# Substitutions in a minibinder against a cyanobacterial cyclic nucleotide-binding domain protein

The target is a cyclic nucleotide-binding domain-containing protein from Cyanophyceae.

Target sequence: MGELQPKKSSPKSQSNWTLRDLLRRVTYFETCTDLELRRLIEYGYRQLFPVGQIVCQENDPGDSFYIILNGSVEVFSQRTEKYIATLHAGEFFGEMSLLLGVPRSATVRTLEDSILFVVSHNDLQQLLVEHQELADDIAQKLSERQQALRNLGLLDDGAFEETPFIRIRKQIQTLFGI

Starting binder sequence: PSDAYLKAGRKVLAEGGAEDLVEFLEDFIKQNLGVTEEELKSIKEKMEKLSREELAHVIEVIVLN

Computed backbone of the complex, before any changes:
Amino acid sequence: MGELQPKKSSPKSQSNWTLRDLLRRVTYFETCTDLELRRLIEYGYRQLFPVGQIVCQENDPGDSFYIILNGSVEVFSQRTEKYIATLHAGEFFGEMSLLLGVPRSATVRTLEDSILFVVSHNDLQQLLVEHQELADDIAQKLSERQQALRNLGLLDDGAFEETPFIRIRKQIQTLFGI
Amino acid sequence: PSDAYLKAGRKVLAEGGAEDLVEFLEDFIKQNLGVTEEELKSIKEKMEKLSREELAHVIEVIVLN
Repeated sequence: MGELQPKKSSPKSQSNWTLRDLLRRVTYFETCTDLELRRLIEYGYRQLFPVGQIVCQENDPGDSFYIILNGSVEVFSQRTEKYIATLHAGEFFGEMSLLLGVPRSATVRTLEDSILFVVSHNDLQQLLVEHQELADDIAQKLSERQQALRNLGLLDDGAFEETPFIRIRKQIQTLFGI
Repeated sequence: PSDAYLKAGRKVLAEGGAEDLVEFLEDFIKQNLGVTEEELKSIKEKMEKLSREELAHVIEVIVLN
């Protein structure tokens, strides 16, 4: 049986999204094939985080990305002492540390017992080695924001021969060895 | 961007002044766009010269779209 999207109950706000559906909602994975998404599901894992647990600590090196399957988390900055957002089932966080290798931008703490789906650096690396076009797709999506900054006049052109795509694809090559 | 930054972007547009928009954008750009520290300083200096209306447009373009 191939993957079937579950029927949506109307007019209710709750829906039965599959993990594959949730992964495809992540902008950087939206062009993944069904096989690639199944590989991520096989590589990743579910983990219970009790209420009050820190999942991501601001400024730590981050090597994992998370989708909330059940429960909720609060996102806040310890540096600025500011609340950023509350995230619920079906929402995700932590992808930029995984994709760009930057430190965690904020602290994420569970507000209740929560089940998160976890994708590690090694999980994504395994996929990218087999499916290098995905690395190009990810680089393209990340480069679009840099290009928007340049179009707005906020980011100066660097060397004439290095586009935002080339810069970011090199970062991904360094981070994942591809 | 992650759902957290989308939610925070909408909130700062509704509630913040120009300084709040610059602070949000500096953090977003640092964490999501892969620019160097030198580039971030230059971007911040340019953003500090923008009106609130211009900063709101930047958020609409790079965060919410």

All structures and outcomes described here are computed predictions, not experimental measurements.

## The binder's first three helices

Y5R/N32T/K46P leaves the binder much weaker in prediction than the starting design, the first incumbent. In that design, binder Tyr5 hydrogen-bonds to target Ser105, binder Asn32 rests against target Met96, and binder Lys46 lies against target Leu154 while forming a salt bridge with target Asp156. The variant cannot be placed reliably on the target. Proline removes the charge and probably disrupts helix 3, although the other substitutions may contribute.

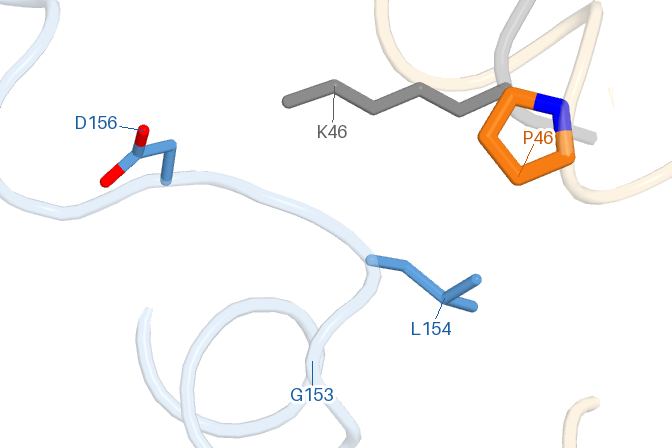
K46P is shown near target Gly153, Leu154 and Asp156, with the old side chain gray, the new one orange and target residues blue. Throughout, dashed lines are the polar contacts of just the one model drawn; the description keeps to bonds found in a majority of the models.

After E23D/F28W/Q31H, the binder is expected to lose affinity relative to the incumbent. Binder Trp28 and His31 keep their predecessors' contacts with target Arg145 and Ser105, respectively. Binder Asp23, however, does not maintain the salt bridge from Glu23 to target Lys82. Aspartate has the same charge but is shorter by a methylene, so insufficient reach is a plausible cause.

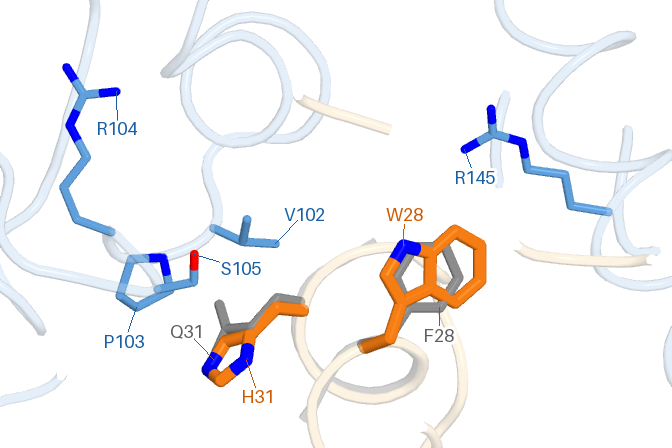
Q31H and F28W are shown with target Val102, Pro103, Arg104, Ser105 and Arg145.

The predicted effect of S2I/F28H on binding is strongly unfavorable. In the incumbent, the backbone of binder Ser2 hydrogen-bonds to target Glu95, and binder Phe28 lies against target Arg145. No dependable binding mode emerges for the variant. Histidine's smaller, more polar ring may suit the arginine less well, but its effect cannot be separated from that of Ile2.

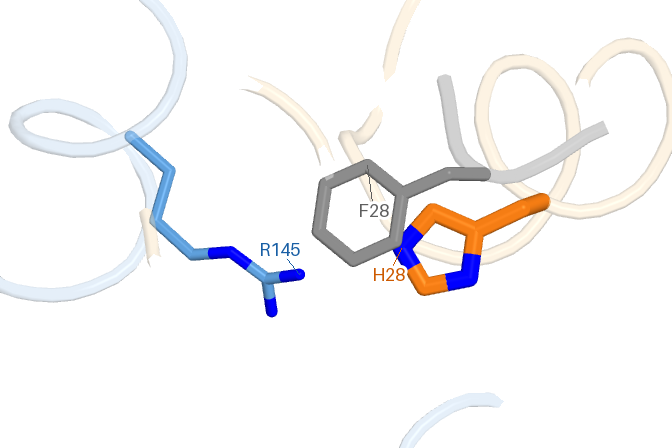
F28H is shown beside target Arg145.

Y5S/D27Q gives a binder predicted to be stronger, and this variant becomes the incumbent. Binder Ser5 gives up the tyrosine's hydrogen bond to target Ser105, while binder Gln27, like the aspartate before it, only grazes target Arg79. Elsewhere, the backbone of binder Gly34 gains a hydrogen bond to target Gln171, and binder Ala8 loses contact with target Ile84. These changes do not clearly explain the gain, but the tyrosine appears dispensable.

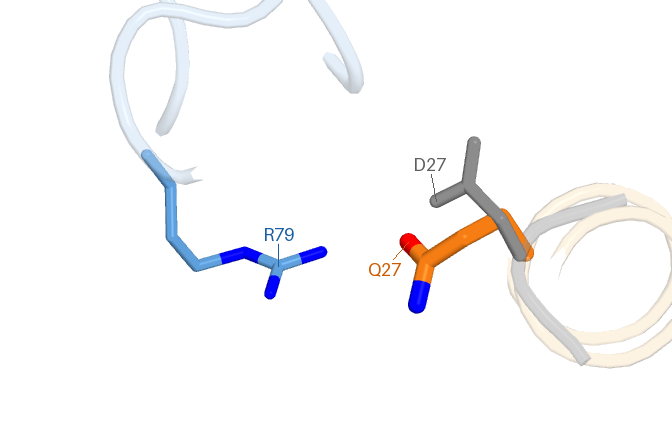
D27Q is shown beside target Arg79.

## Helix 4 and the loop after helix 2

With F28Y/V61P/I62V, computed affinity falls far below the incumbent's. Binder Phe28, Val61 and Ile62 previously lie against target Arg145, Leu152 and Leu149, respectively, and the Ile62 backbone also hydrogen-bonds to Arg145. The variant has no trustworthy placement. Proline lacks the amide hydrogen needed within a helix, so distortion of helix 4 is a reasonable, though untested, explanation.

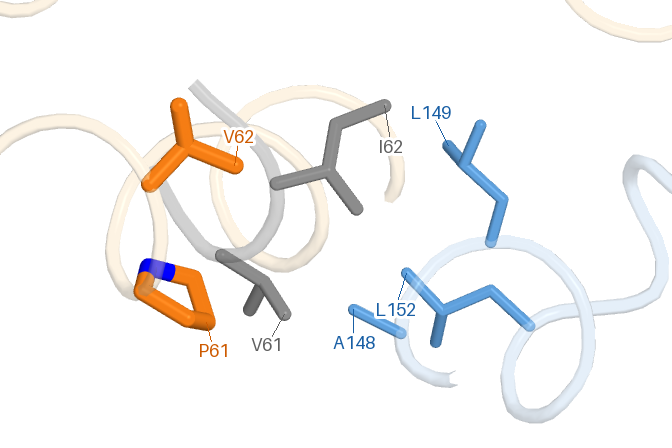
I62V and V61P are shown with target Ala148, Leu149 and Leu152.

The modelled effect of L33D/E39D/H57F is also strongly unfavorable, and the complex is too uncertain to assign new contacts. In the incumbent, binder Leu33 nestles against target Arg145, Gln146 and Leu149. Binder Glu39 touches target Leu155 and pairs with target Arg167, while binder His57 just brushes target Leu152. Placing a carboxylate where leucine fits is probably costly, and the shorter Asp39 may not reach its partners.

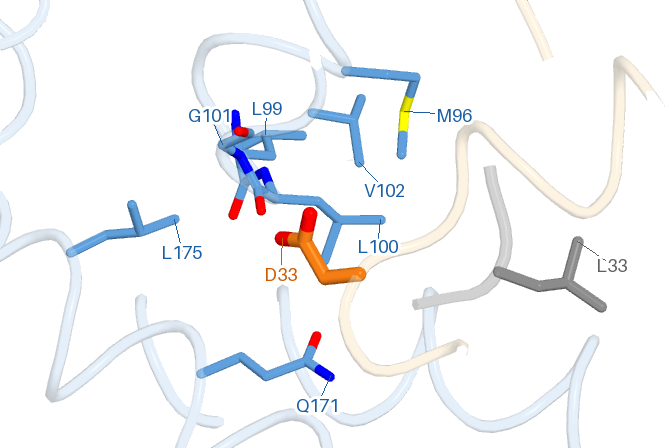
L33D is overlaid on the earlier design's pose, near target Met96, Leu99, Leu100, Val102, Gln171 and Leu175.

K7Q/K30F/L33F makes the binder stronger in prediction, and all three substitutions pass into the new incumbent. Binder Gln7 abandons the lysine's contacts with target Ala85, Thr86 and Leu87 and its salt bridge with target Glu91. Binder Phe30 settles against target Ser105, whereas Lys30 only skimmed target Val102. Binder Phe33 keeps the leucine's contacts with target Arg145 and Leu149, but loses the packing and backbone hydrogen bond to target Gln146.

The binder also shifts on the target. Its Ser2 and Asp3 lose their contacts, while its Glu23 packs against target Lys82, its Glu26 forms a salt bridge with target Arg79, and its Gln27 meets target Ile84. The gain may come from trading N-terminal contacts for a better-seated helix 2, with no single substitution isolated as the cause.

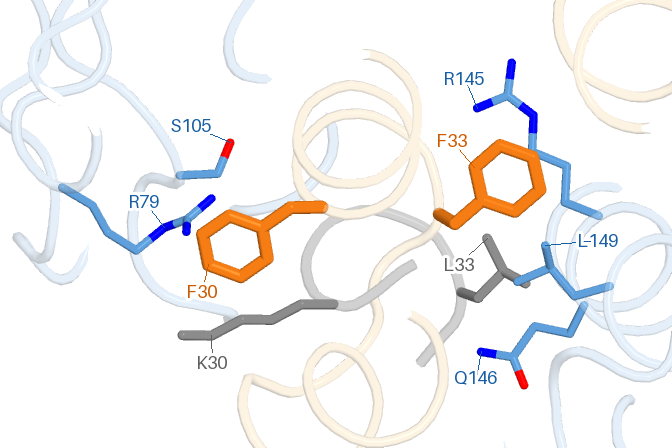
L33F and K30F are shown with target Arg79, Ser105, Arg145, Gln146 and Leu149.

## The target surface from Arg145 to Asp156

After A4G/K46R, the binder shows a predicted loss in affinity relative to the incumbent. Binder Ala4 has only marginal contacts, and Gly4 gains a backbone hydrogen bond to target Glu91. Binder Arg46 preserves the lysine's interactions with target Leu154 and Asp156 and adds a hydrogen bond to the backbone of target Gly153. The contacts do not account for the loss, though glycine may destabilize helix 1.

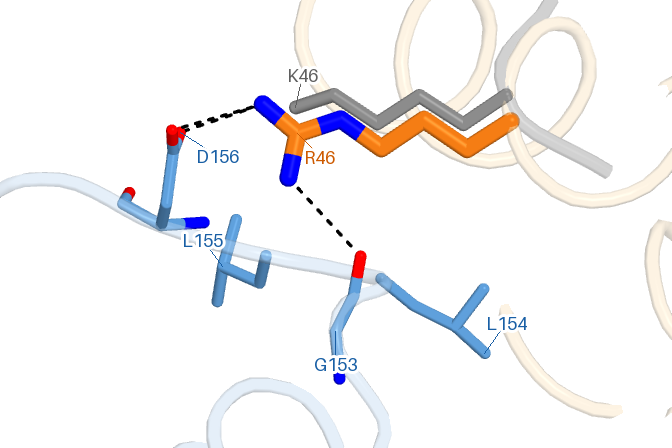
K46R is shown with target Gly153, Leu154, Leu155 and Asp156.

For I29V/F33M, the computed effect on binding is strongly unfavorable. Binder Val29 still touches target Leu149, and binder Met33 still touches target Arg145 and Leu149. The backbones of binder residues 33 and 34 gain hydrogen bonds to target Gln146, while binder Glu23 stops packing against target Lys82. A smaller side chain at 29 and a flexible one at 33 may fill the space around Leu149 less well.

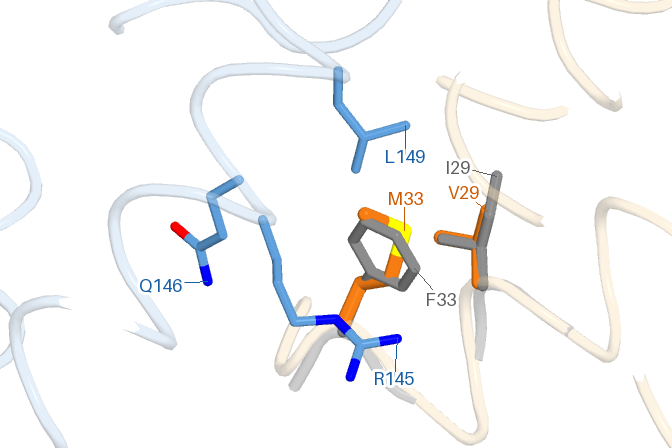
F33M and I29V are shown with target Arg145, Gln146 and Leu149.

Q27D/F33M leaves a binder that is predicted to be weaker than the incumbent. Binder Asp27 loses the glutamine's hydrogen bond to target Arg79 and its contact with target Ile84, despite a charge that should complement arginine. The methionine again comes with backbone hydrogen bonds to target Gln146 and lost packing of binder Glu23, and binder Gln31 gains contact with target Ser105. Both Met33 variants fall behind, suggesting a preference for phenylalanine, although methionine is never tested alone.

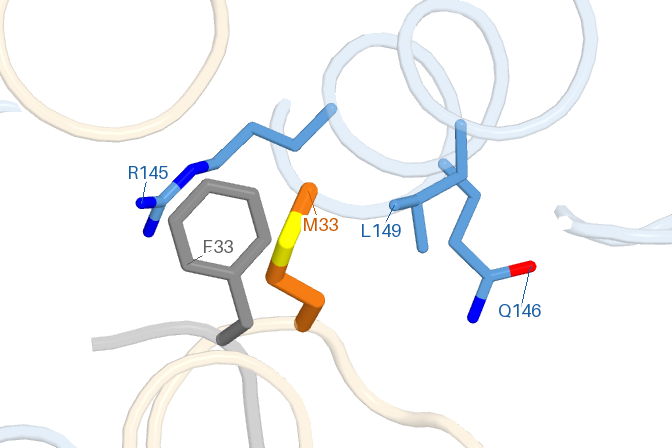
F33M is shown with target Arg145, Gln146 and Leu149.

With K46N/V58F, expected affinity drops far below the incumbent's. Binder Asn46 stays against target Leu154 and hydrogen-bonds to its backbone, but the salt bridge with target Asp156 is gone. Binder Phe58 contacts target Leu152 and Leu154 as valine does, yet binder Val61 loses Leu152. The missing charge and crowding by the larger ring may both contribute.

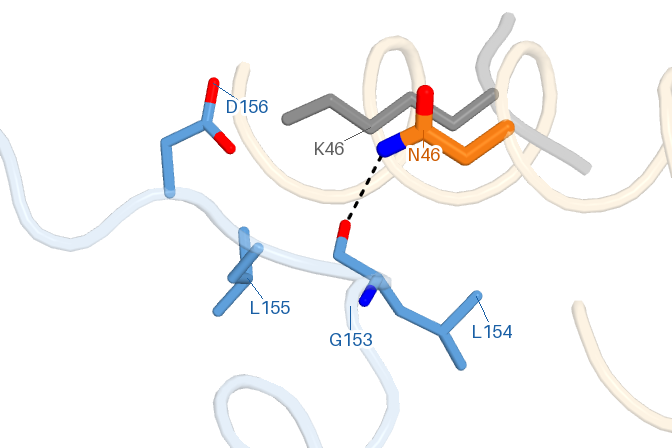
K46N is shown with target Gly153, Leu154, Leu155 and Asp156.

## Helices 2 to 4 and their connecting loops

The predicted effect of G34Y/E39M/V61Y is essentially neutral, so the incumbent is retained. Where binder Gly34 makes only glancing contact, tyrosine reaches target Leu100, Val102 and Ile168, and its backbone hydrogen-bonds to target Gln146. Binder Met39 keeps the contact with target Leu155. Binder Tyr61 keeps target Leu152, adds target Ala148 and hydrogen-bonds to target Asn151. Binder Gln27 loses its hydrogen bond to target Arg79, which may offset these additions.

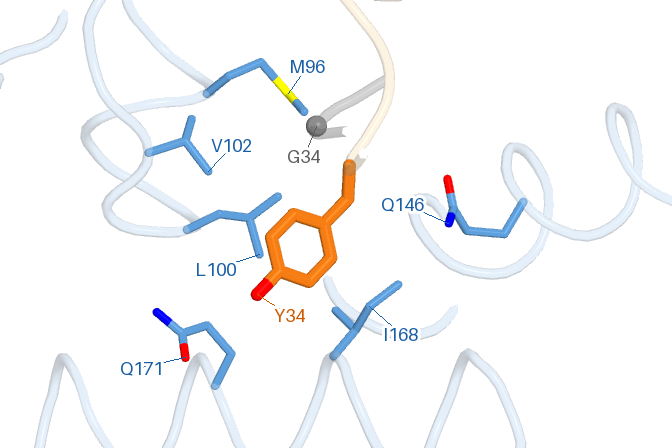
G34Y is shown with target Met96, Leu100, Val102, Gln146, Ile168 and Gln171.

I43E/L50M/V61T yields a much weaker binder in the model. Like isoleucine, binder Glu43 lies against target Leu154. It also contacts target Leu155 and hydrogen-bonds to its backbone, but brings a negative charge close to target Asp157. Binder Met50 remains peripheral, and binder Thr61 still meets target Leu152. Target Leu155 gains binder Phe33 and Val35 as neighbors and loses binder Glu39. Charge repulsion and polar groups against leucines probably outweigh the new contacts.

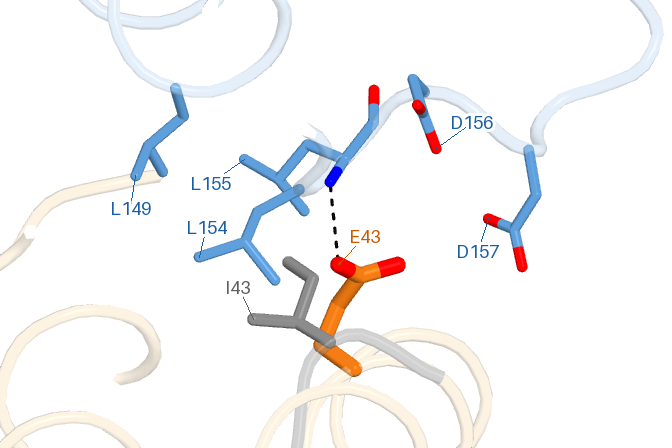
I43E is shown with target Leu149, Leu154, Leu155, Asp156 and Asp157.

After E23D/E26A/L50Y, the binder shows a large predicted loss in affinity. Binder Asp23 and Ala26 give up the salt bridges to target Lys82 and Arg79, respectively, and binder Gln27 loses its hydrogen bond to Arg79. Binder Tyr50 engages target Leu154 more fully than leucine does and hydrogen-bonds to the backbone of target Leu152. This apparently cannot compensate for the lost polar network on helix 2.

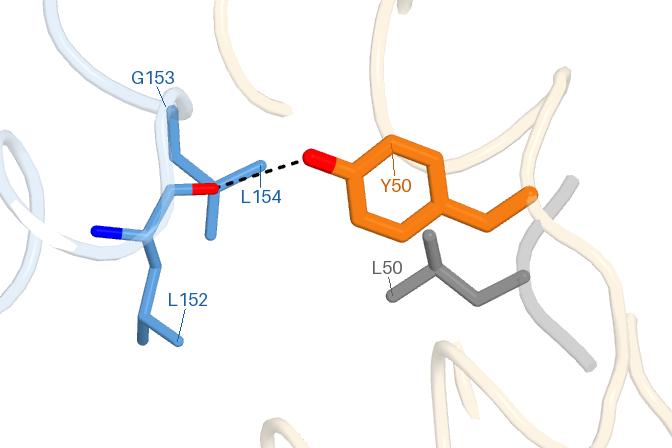
L50Y is shown with target Leu152, Gly153 and Leu154.

The computed effect of E39W/K46L/H57V is strongly unfavorable, and the variant finds no well-defined position on the target. In the incumbent, binder Glu39 touches target Leu155, binder Lys46 engages target Leu154 and Asp156, and binder His57 only brushes target Leu152. Leucine cannot form the salt bridge, and tryptophan may be too bulky at a position where methionine was tolerated.

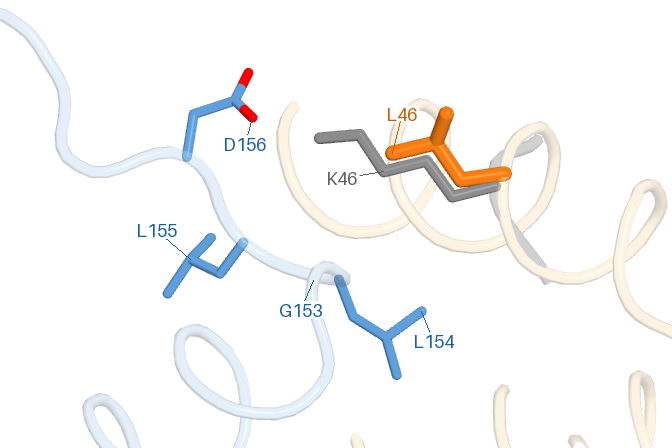
K46L is overlaid on the earlier design's pose, near target Gly153, Leu154, Leu155 and Asp156.

## The interface as a whole

The best design overall carries Y5S/K7Q/D27Q/K30F/L33F. It is predicted to bind far better than the starting design, through a confidently modelled interface.

Final binder sequence: PSDASLQAGRKVLAEGGAEDLVEFLEQFIFQNFGVTEEELKSIKEKMEKLSREELAHVIEVIVLN

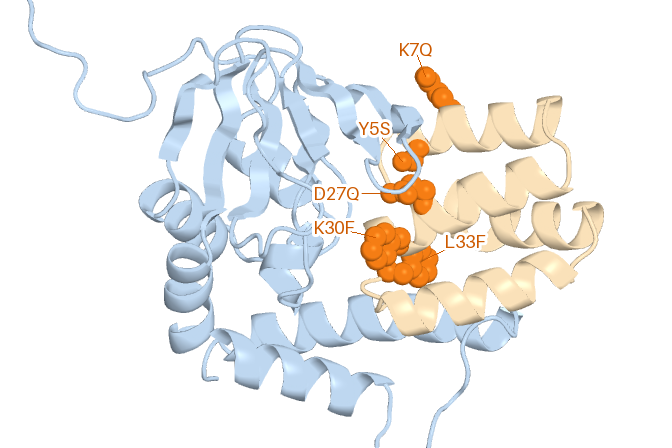
The final complex is shown with the target pale blue, the binder pale orange and the side chains that differ from the start as orange spheres.

The predictions favor nonpolar side chains against the target's exposed leucines. Binder Ile29 and Phe33 cover target Leu149, with Phe33 also against target Arg145. Binder Ile43, Met47, Val58 and Val61 cover target Leu152 and Leu154. Alongside them, binder Lys46 supplies an aliphatic chain for target Leu154 and a positive charge for target Asp156.

On helix 2, the predictions favor long polar side chains: binder Glu23 for target Lys82, and binder Glu26 and Gln27 for target Arg79. Binder Gln27 and Gln31 also rest against target Ile84, and binder Phe30 against target Ser105. The original contacts of the binder's N-terminus and helix 1 appear expendable.

Because the substitutions always come in groups, the cautions are inferences. The predictions disfavor proline within helices, acidic residues at binder positions 33 and 43, shorter side chains at 23, 26, 27 and 29, and loss of the charge at 46. Extra hydrogen bonds or bulk alone do not reliably improve predicted binding.